# A minibinder on the helical face of Kribbella Lar

The binder covered a mostly helical surface of the restriction alleviation protein Lar from Kribbella, where a hydrophobic patch lay among acidic and polar side chains. No binding measurements enter this account; every structure and effect is a prediction.

Target sequence: MSTYDPPYAIARTSTEVSLYLDLIPCPDCGSDQADWQEEAFTYTGECVGCGAQREYTFSPPEHAIRDTFGGPEPSELIDAGQWLAVADRIAGEVAVNDRSEGALTAMALARQAVEEVLKFIPPSQDTVPDEAFWTDAGRAERELDPGRFRLDRLLVVRDSYT

Starting binder sequence: QKKIEELKKLFNEFVKMYDDYEKNGKPSFNISDEFPEEYKSRFKNASFTSKPGLVILFLRLLKRLRQ

The binder's third helix laid P52, V55, I56 and L59 across the patch, which included target L19, I90, A106 and L109. Further along, binder R60, K63 and R66 formed salt bridges with target D22, D32 and E93, respectively. The first helix rested against target E101 and G102. Each mutant was made from the best design so far, called the parent sequence, and compared with it.

## The polar margins

The mutant with V to F at position 15 and R to F at position 42 was predicted to bind less tightly than the parent sequence. Binder V15 had rested on target E101 and G102. The ring also reached T105, but binder F11, N12 and K16 lost contacts nearby, suggesting that its bulk displaced the helix. F42 gave up the arginine's salt bridge to target D35, so the cost could not be assigned to one mutation.

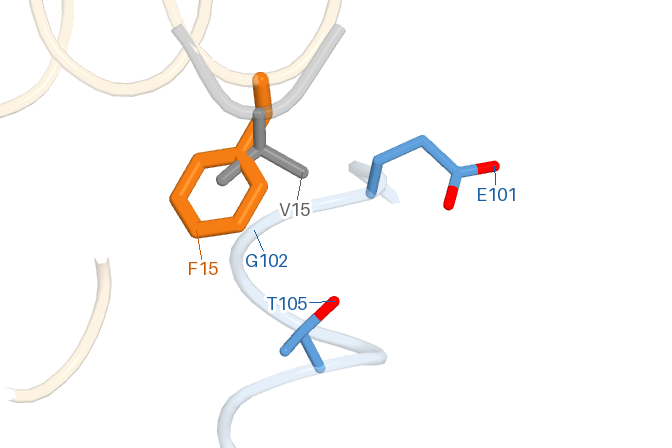
V to F at position 15 near target E101, G102 and T105, with the old side chain gray, the new one orange and target residues blue. These views use one predicted model apiece and draw its polar contacts as dashes; only those that persist from model to model count as bonds in the text.

For K to I at position 16, L to H at position 62 and R to L at position 66, the prediction was a large regression. No reliable binding arrangement emerged. Binder K16 had lain against target E101, while L62 and R66 had both engaged E93. Removing positive charges beside these glutamates may have been costly.

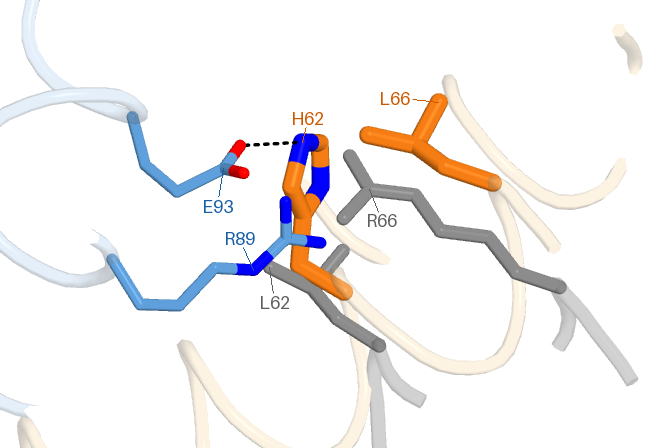
L to H at position 62 and R to L at position 66, with target R89 and E93.

R to E at position 42, with G to D at position 53, seemed to enhance computed affinity. The glycine had made no lasting contact, whereas D53 hydrogen-bonded to target T15, whose hydroxyl suits a carboxylate partner. Binder K8 gained a salt bridge to target E93, and V15 reached T105. E42 made no stable contact, both salt bridges to target D35 disappeared, and binder I56 left target S18. The new hydrogen bond was a plausible, though untested, source of the gain. Both mutations were carried forward.

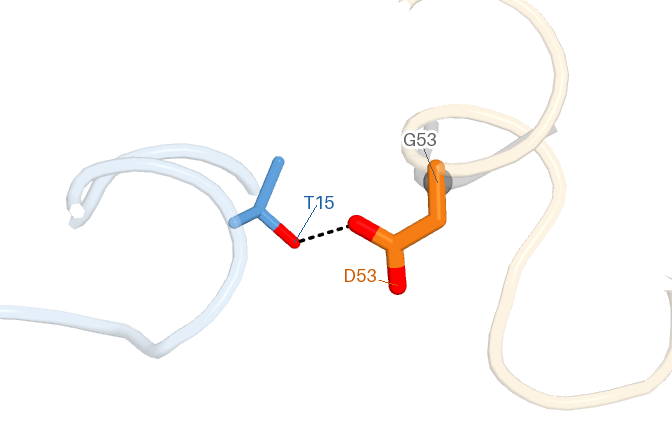
G to D at position 53, with target T15.

With N to D at position 12 and D to N at position 19, the modelled complex was much weaker than the parent's. Binder N12 had hydrogen-bonded to the backbone of target E101 and G102; D12 bonded to S100 and G102. N19 bonded to E101, which the aspartate had only grazed. Farther away, binder V55 lost target T105 and A106, and R60 lost S18. The local changes did not readily explain so large a drop.

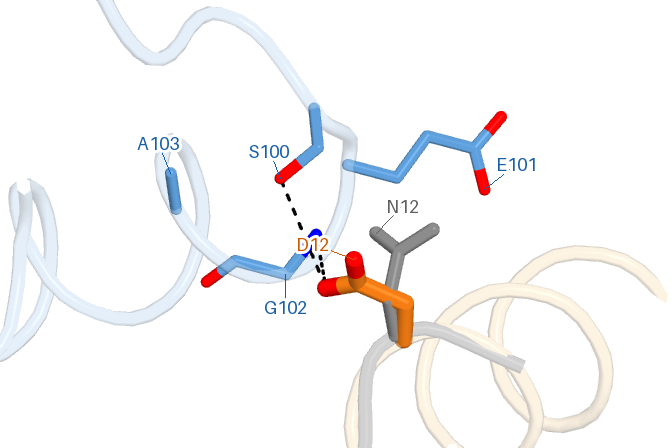
N to D at position 12, with target S100, E101, G102 and A103.

## The hydrophobic patch and its borders

P to F at position 52 and I to W at position 56 gave a predicted regression. Binder P52 had touched target T68 and L109, and I56 had touched L19. F52 spread over T15, L19, F69 and L109, while W56 extended to V86, R89 and I90 and hydrogen-bonded to D22. However, binder K8, N12 and V15 each lost a contact. The rings may have filled the patch at the expense of the first helix's fit.

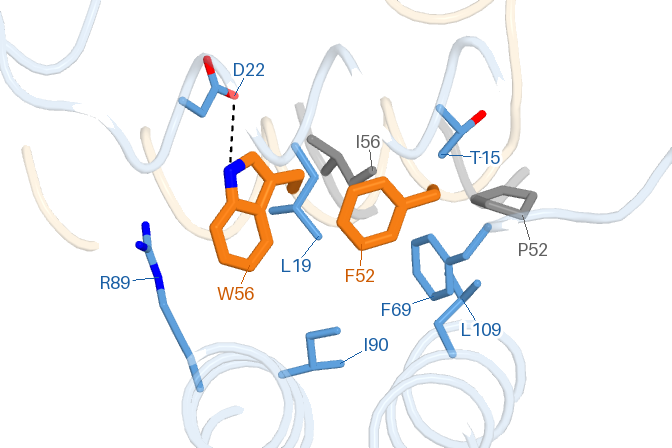
I to W at position 56 and P to F at position 52, with target T15, L19, D22, F69, R89, I90 and L109.

K to T at position 51, with P to H at position 52, appeared to diminish modelled affinity. T51 retained the lysine's contact with target T105. H52 touched more of the target than proline had and hydrogen-bonded to Q112, but binder V55 lifted off T105 and A106. Again, a larger residue at 52 seemed to disturb packing elsewhere.

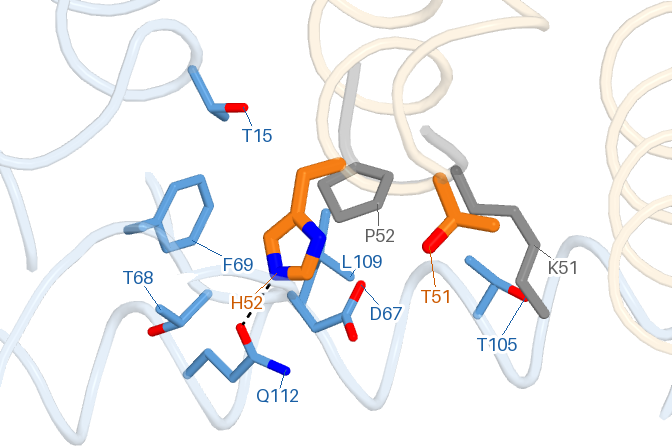
P to H at position 52 and K to T at position 51, with target T15, T68, F69, L109 and Q112.

The mutant with D to N at position 19 and Y to Q at position 39 was expected to bind about as tightly as the parent sequence. N19 again turned a glancing contact with target E101 into a hydrogen bond, while binder V15 lost T105. Neither residue at 39, in the second helix, engaged the target. The parent was retained.

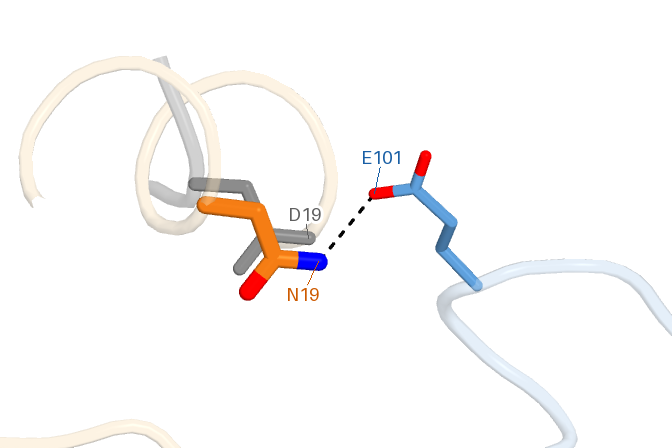
D to N at position 19, with target E101.

For L to N at position 59 and R to F at position 64, the forecast was a steep decline. The mutant could not be placed on the target with confidence. Binder L59 had packed against target I90, a poor partner for a polar amide, and phenylalanine could not reproduce R64's side-chain hydrogen bonding to target Q33.

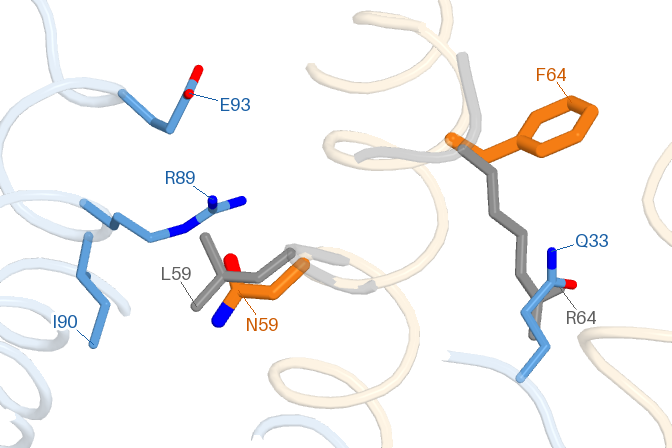
L to N at position 59 and R to F at position 64, overlaid on the parent's pose, with target Q33, R89, I90 and E93.

L to E at position 59, again with R to F at position 64, sharply reduced predicted affinity. The placement was likewise uncertain. A carboxylate would be expensive to bury against target I90, but because both mutants shared F64, losing the arginine's bond to Q33 could equally have been responsible.

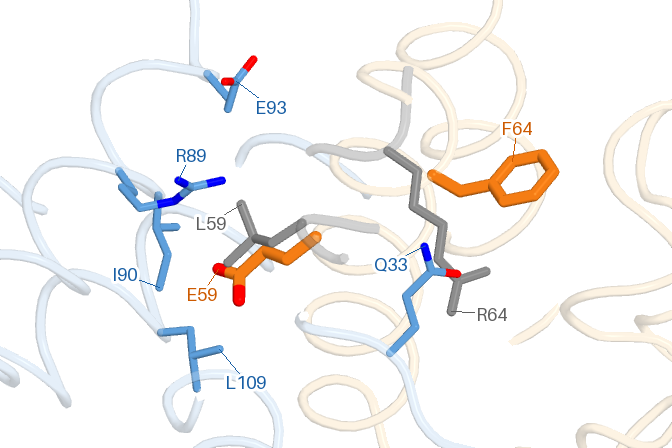
R to F at position 64 and L to E at position 59, overlaid on the parent's pose, with target Q33, R89, I90 and E93.

## Around target E101 and E93

With K to E at position 9 and N to K at position 12, the complex was predicted to be looser than the parent's. Position 9 made no lasting contact either way. K12 exchanged the asparagine's backbone hydrogen bonds for a salt bridge to target D98, while binder V15 lost T105 and K16 lost E101. A short side chain at 12 probably held the helix closer.

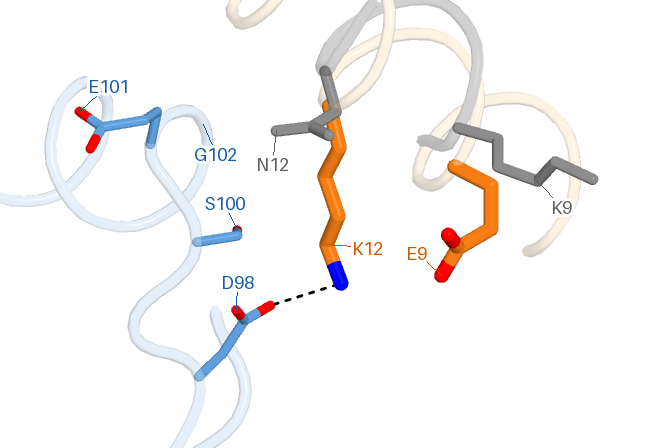
N to K at position 12 and K to E at position 9, with target D98, S100, E101 and G102.

D to R at position 19 and L to Y at position 62 produced a large computed regression. No dependable pose remained. Arginine might have been expected to suit target E101 better than the barely engaged aspartate, whereas tyrosine may have crowded the spot where binder L62 met E93. Their effects could not be separated.

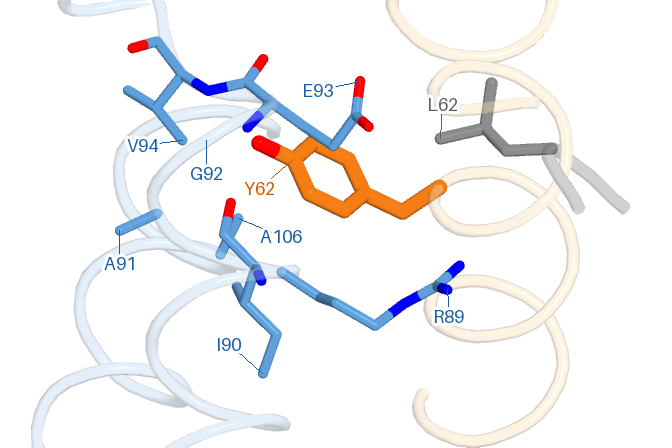
L to Y at position 62, overlaid on the parent's pose, with target R89, I90, E93 and A106.

N to D at position 12, S to F at position 47 and T to Y at position 49 together seemed to raise predicted affinity. D12 preserved the hydrogen bonds to the backbone of target E101 and G102. In the second helix, F47 stayed clear of the target, like the serine, and Y49 newly brushed S14. Binder D53 settled against target T15, although K8 lost its salt bridge. These modest shifts did not clearly explain the gain. All three mutations were kept.

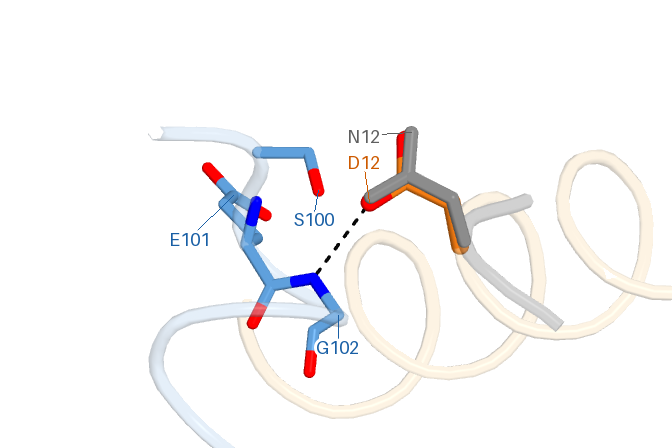
N to D at position 12, with target S100, E101 and G102.

## Along the two contact helices

The mutant with V to P at position 55 and I to E at position 56 was predicted to bind far less tightly than the parent sequence. It found no convincing placement. Binder V55 had covered target T105, A106 and L109, and I56 had rested on L19. Proline probably distorted the helix, while glutamate brought charge to a hydrophobic surface near target D22.

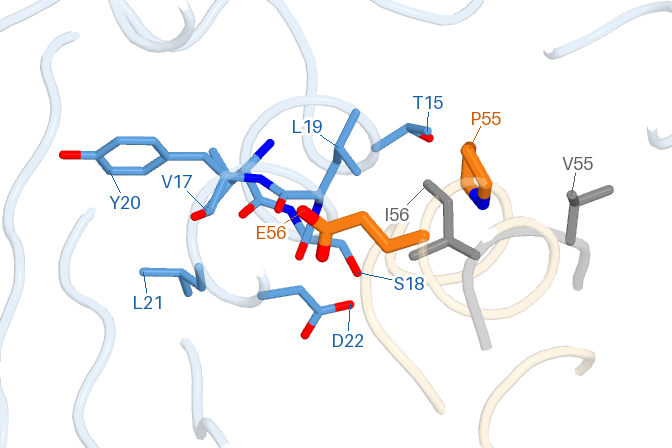
I to E at position 56 and V to P at position 55, overlaid on the parent's pose, with target T15, S18, L19 and D22.

For D to Y at position 12 and R to Y at position 66, the modelled result was a severe regression. Y12 bonded to target D98 and packed on G102 and A103, abandoning the backbone hydrogen bonds. Y66 reached E93 with a hydrogen bond in place of a salt bridge. Binder K8 regained E93 and L59 reached R89, while D53 packed less closely on T15. The added contacts apparently could not replace those surrendered.

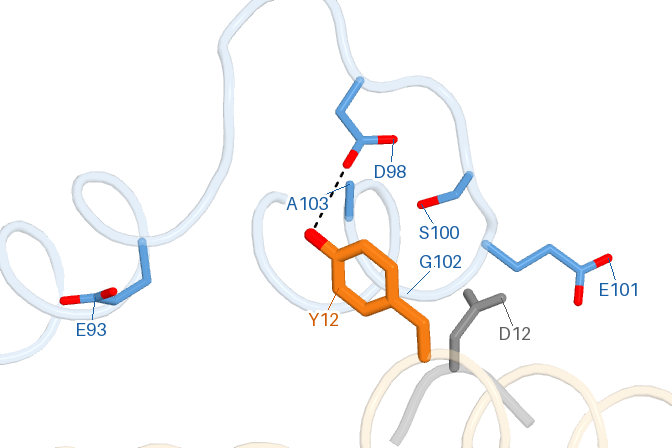
D to Y at position 12, with target D98, S100, E101, G102 and A103.

D to N at position 19, with P to I at position 27, appeared to strengthen predicted binding. Binder D19 had placed its negative charge near target E101, and N19 replaced that repulsion with a hydrogen bond. Loop position 27 engaged the target with neither residue. Since N19 had earlier accompanied both a large loss and no change, its value probably depended on context. Both mutations were carried forward, reuniting D12 and N19.

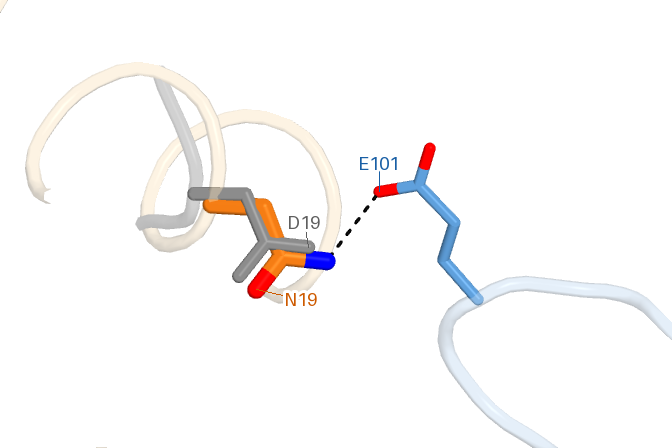
D to N at position 19, with target E101.

With F to S at position 11, N to H at position 19 and P to H at position 52, the complex was expected to be far weaker than the parent's. Its pose was unresolved. The mutations removed binder F11's ring from target G102, changed the hydrogen-bond partner of E101, and enlarged the residue against T68 and L109. Any of these could have contributed.

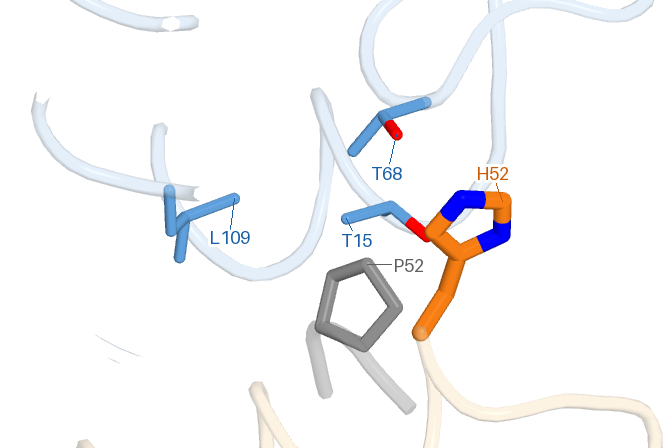
P to H at position 52, overlaid on the parent's pose, with target T15, T68 and L109.

## What this surface wanted

The best design carried D12, N19, I27, E42, F47, Y49 and D53. It was predicted to bind far better than the starting design, with a confidently modelled interface.

Final binder sequence: QKKIEELKKLFDEFVKMYNDYEKNGKISFNISDEFPEEYKSEFKNAFFYSKPDLVILFLRLLKRLRQ

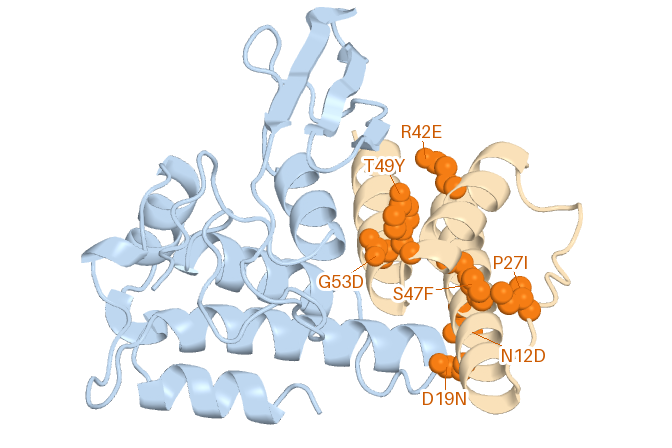
The final complex, with the target pale blue, the binder pale orange and side chains that differ from the start as orange spheres.

Although no mutation was tested alone, the predictions favored compact nonpolar residues at binder positions 52, 55, 56 and 59, over target L109, A106, L19 and I90. Beside them, aspartate at 53 suited target T15. The acidic and polar rim was served by binder R60, K63, R64 and R66, facing D22, D32, Q33 and E93, with L62 packed alongside.

On the first helix, the predictions favored F11, V15 and K16 against target E101 and G102, a short aspartate or asparagine at 12 to meet the backbone, and, in the final context, asparagine at 19. They disfavored mutants that put polar residues or a helix-breaking proline over the patch, removed the rim arginines at 64 or 66, or enlarged positions 12, 15, 52, 56 or 62, even when the larger side chain touched more of the target.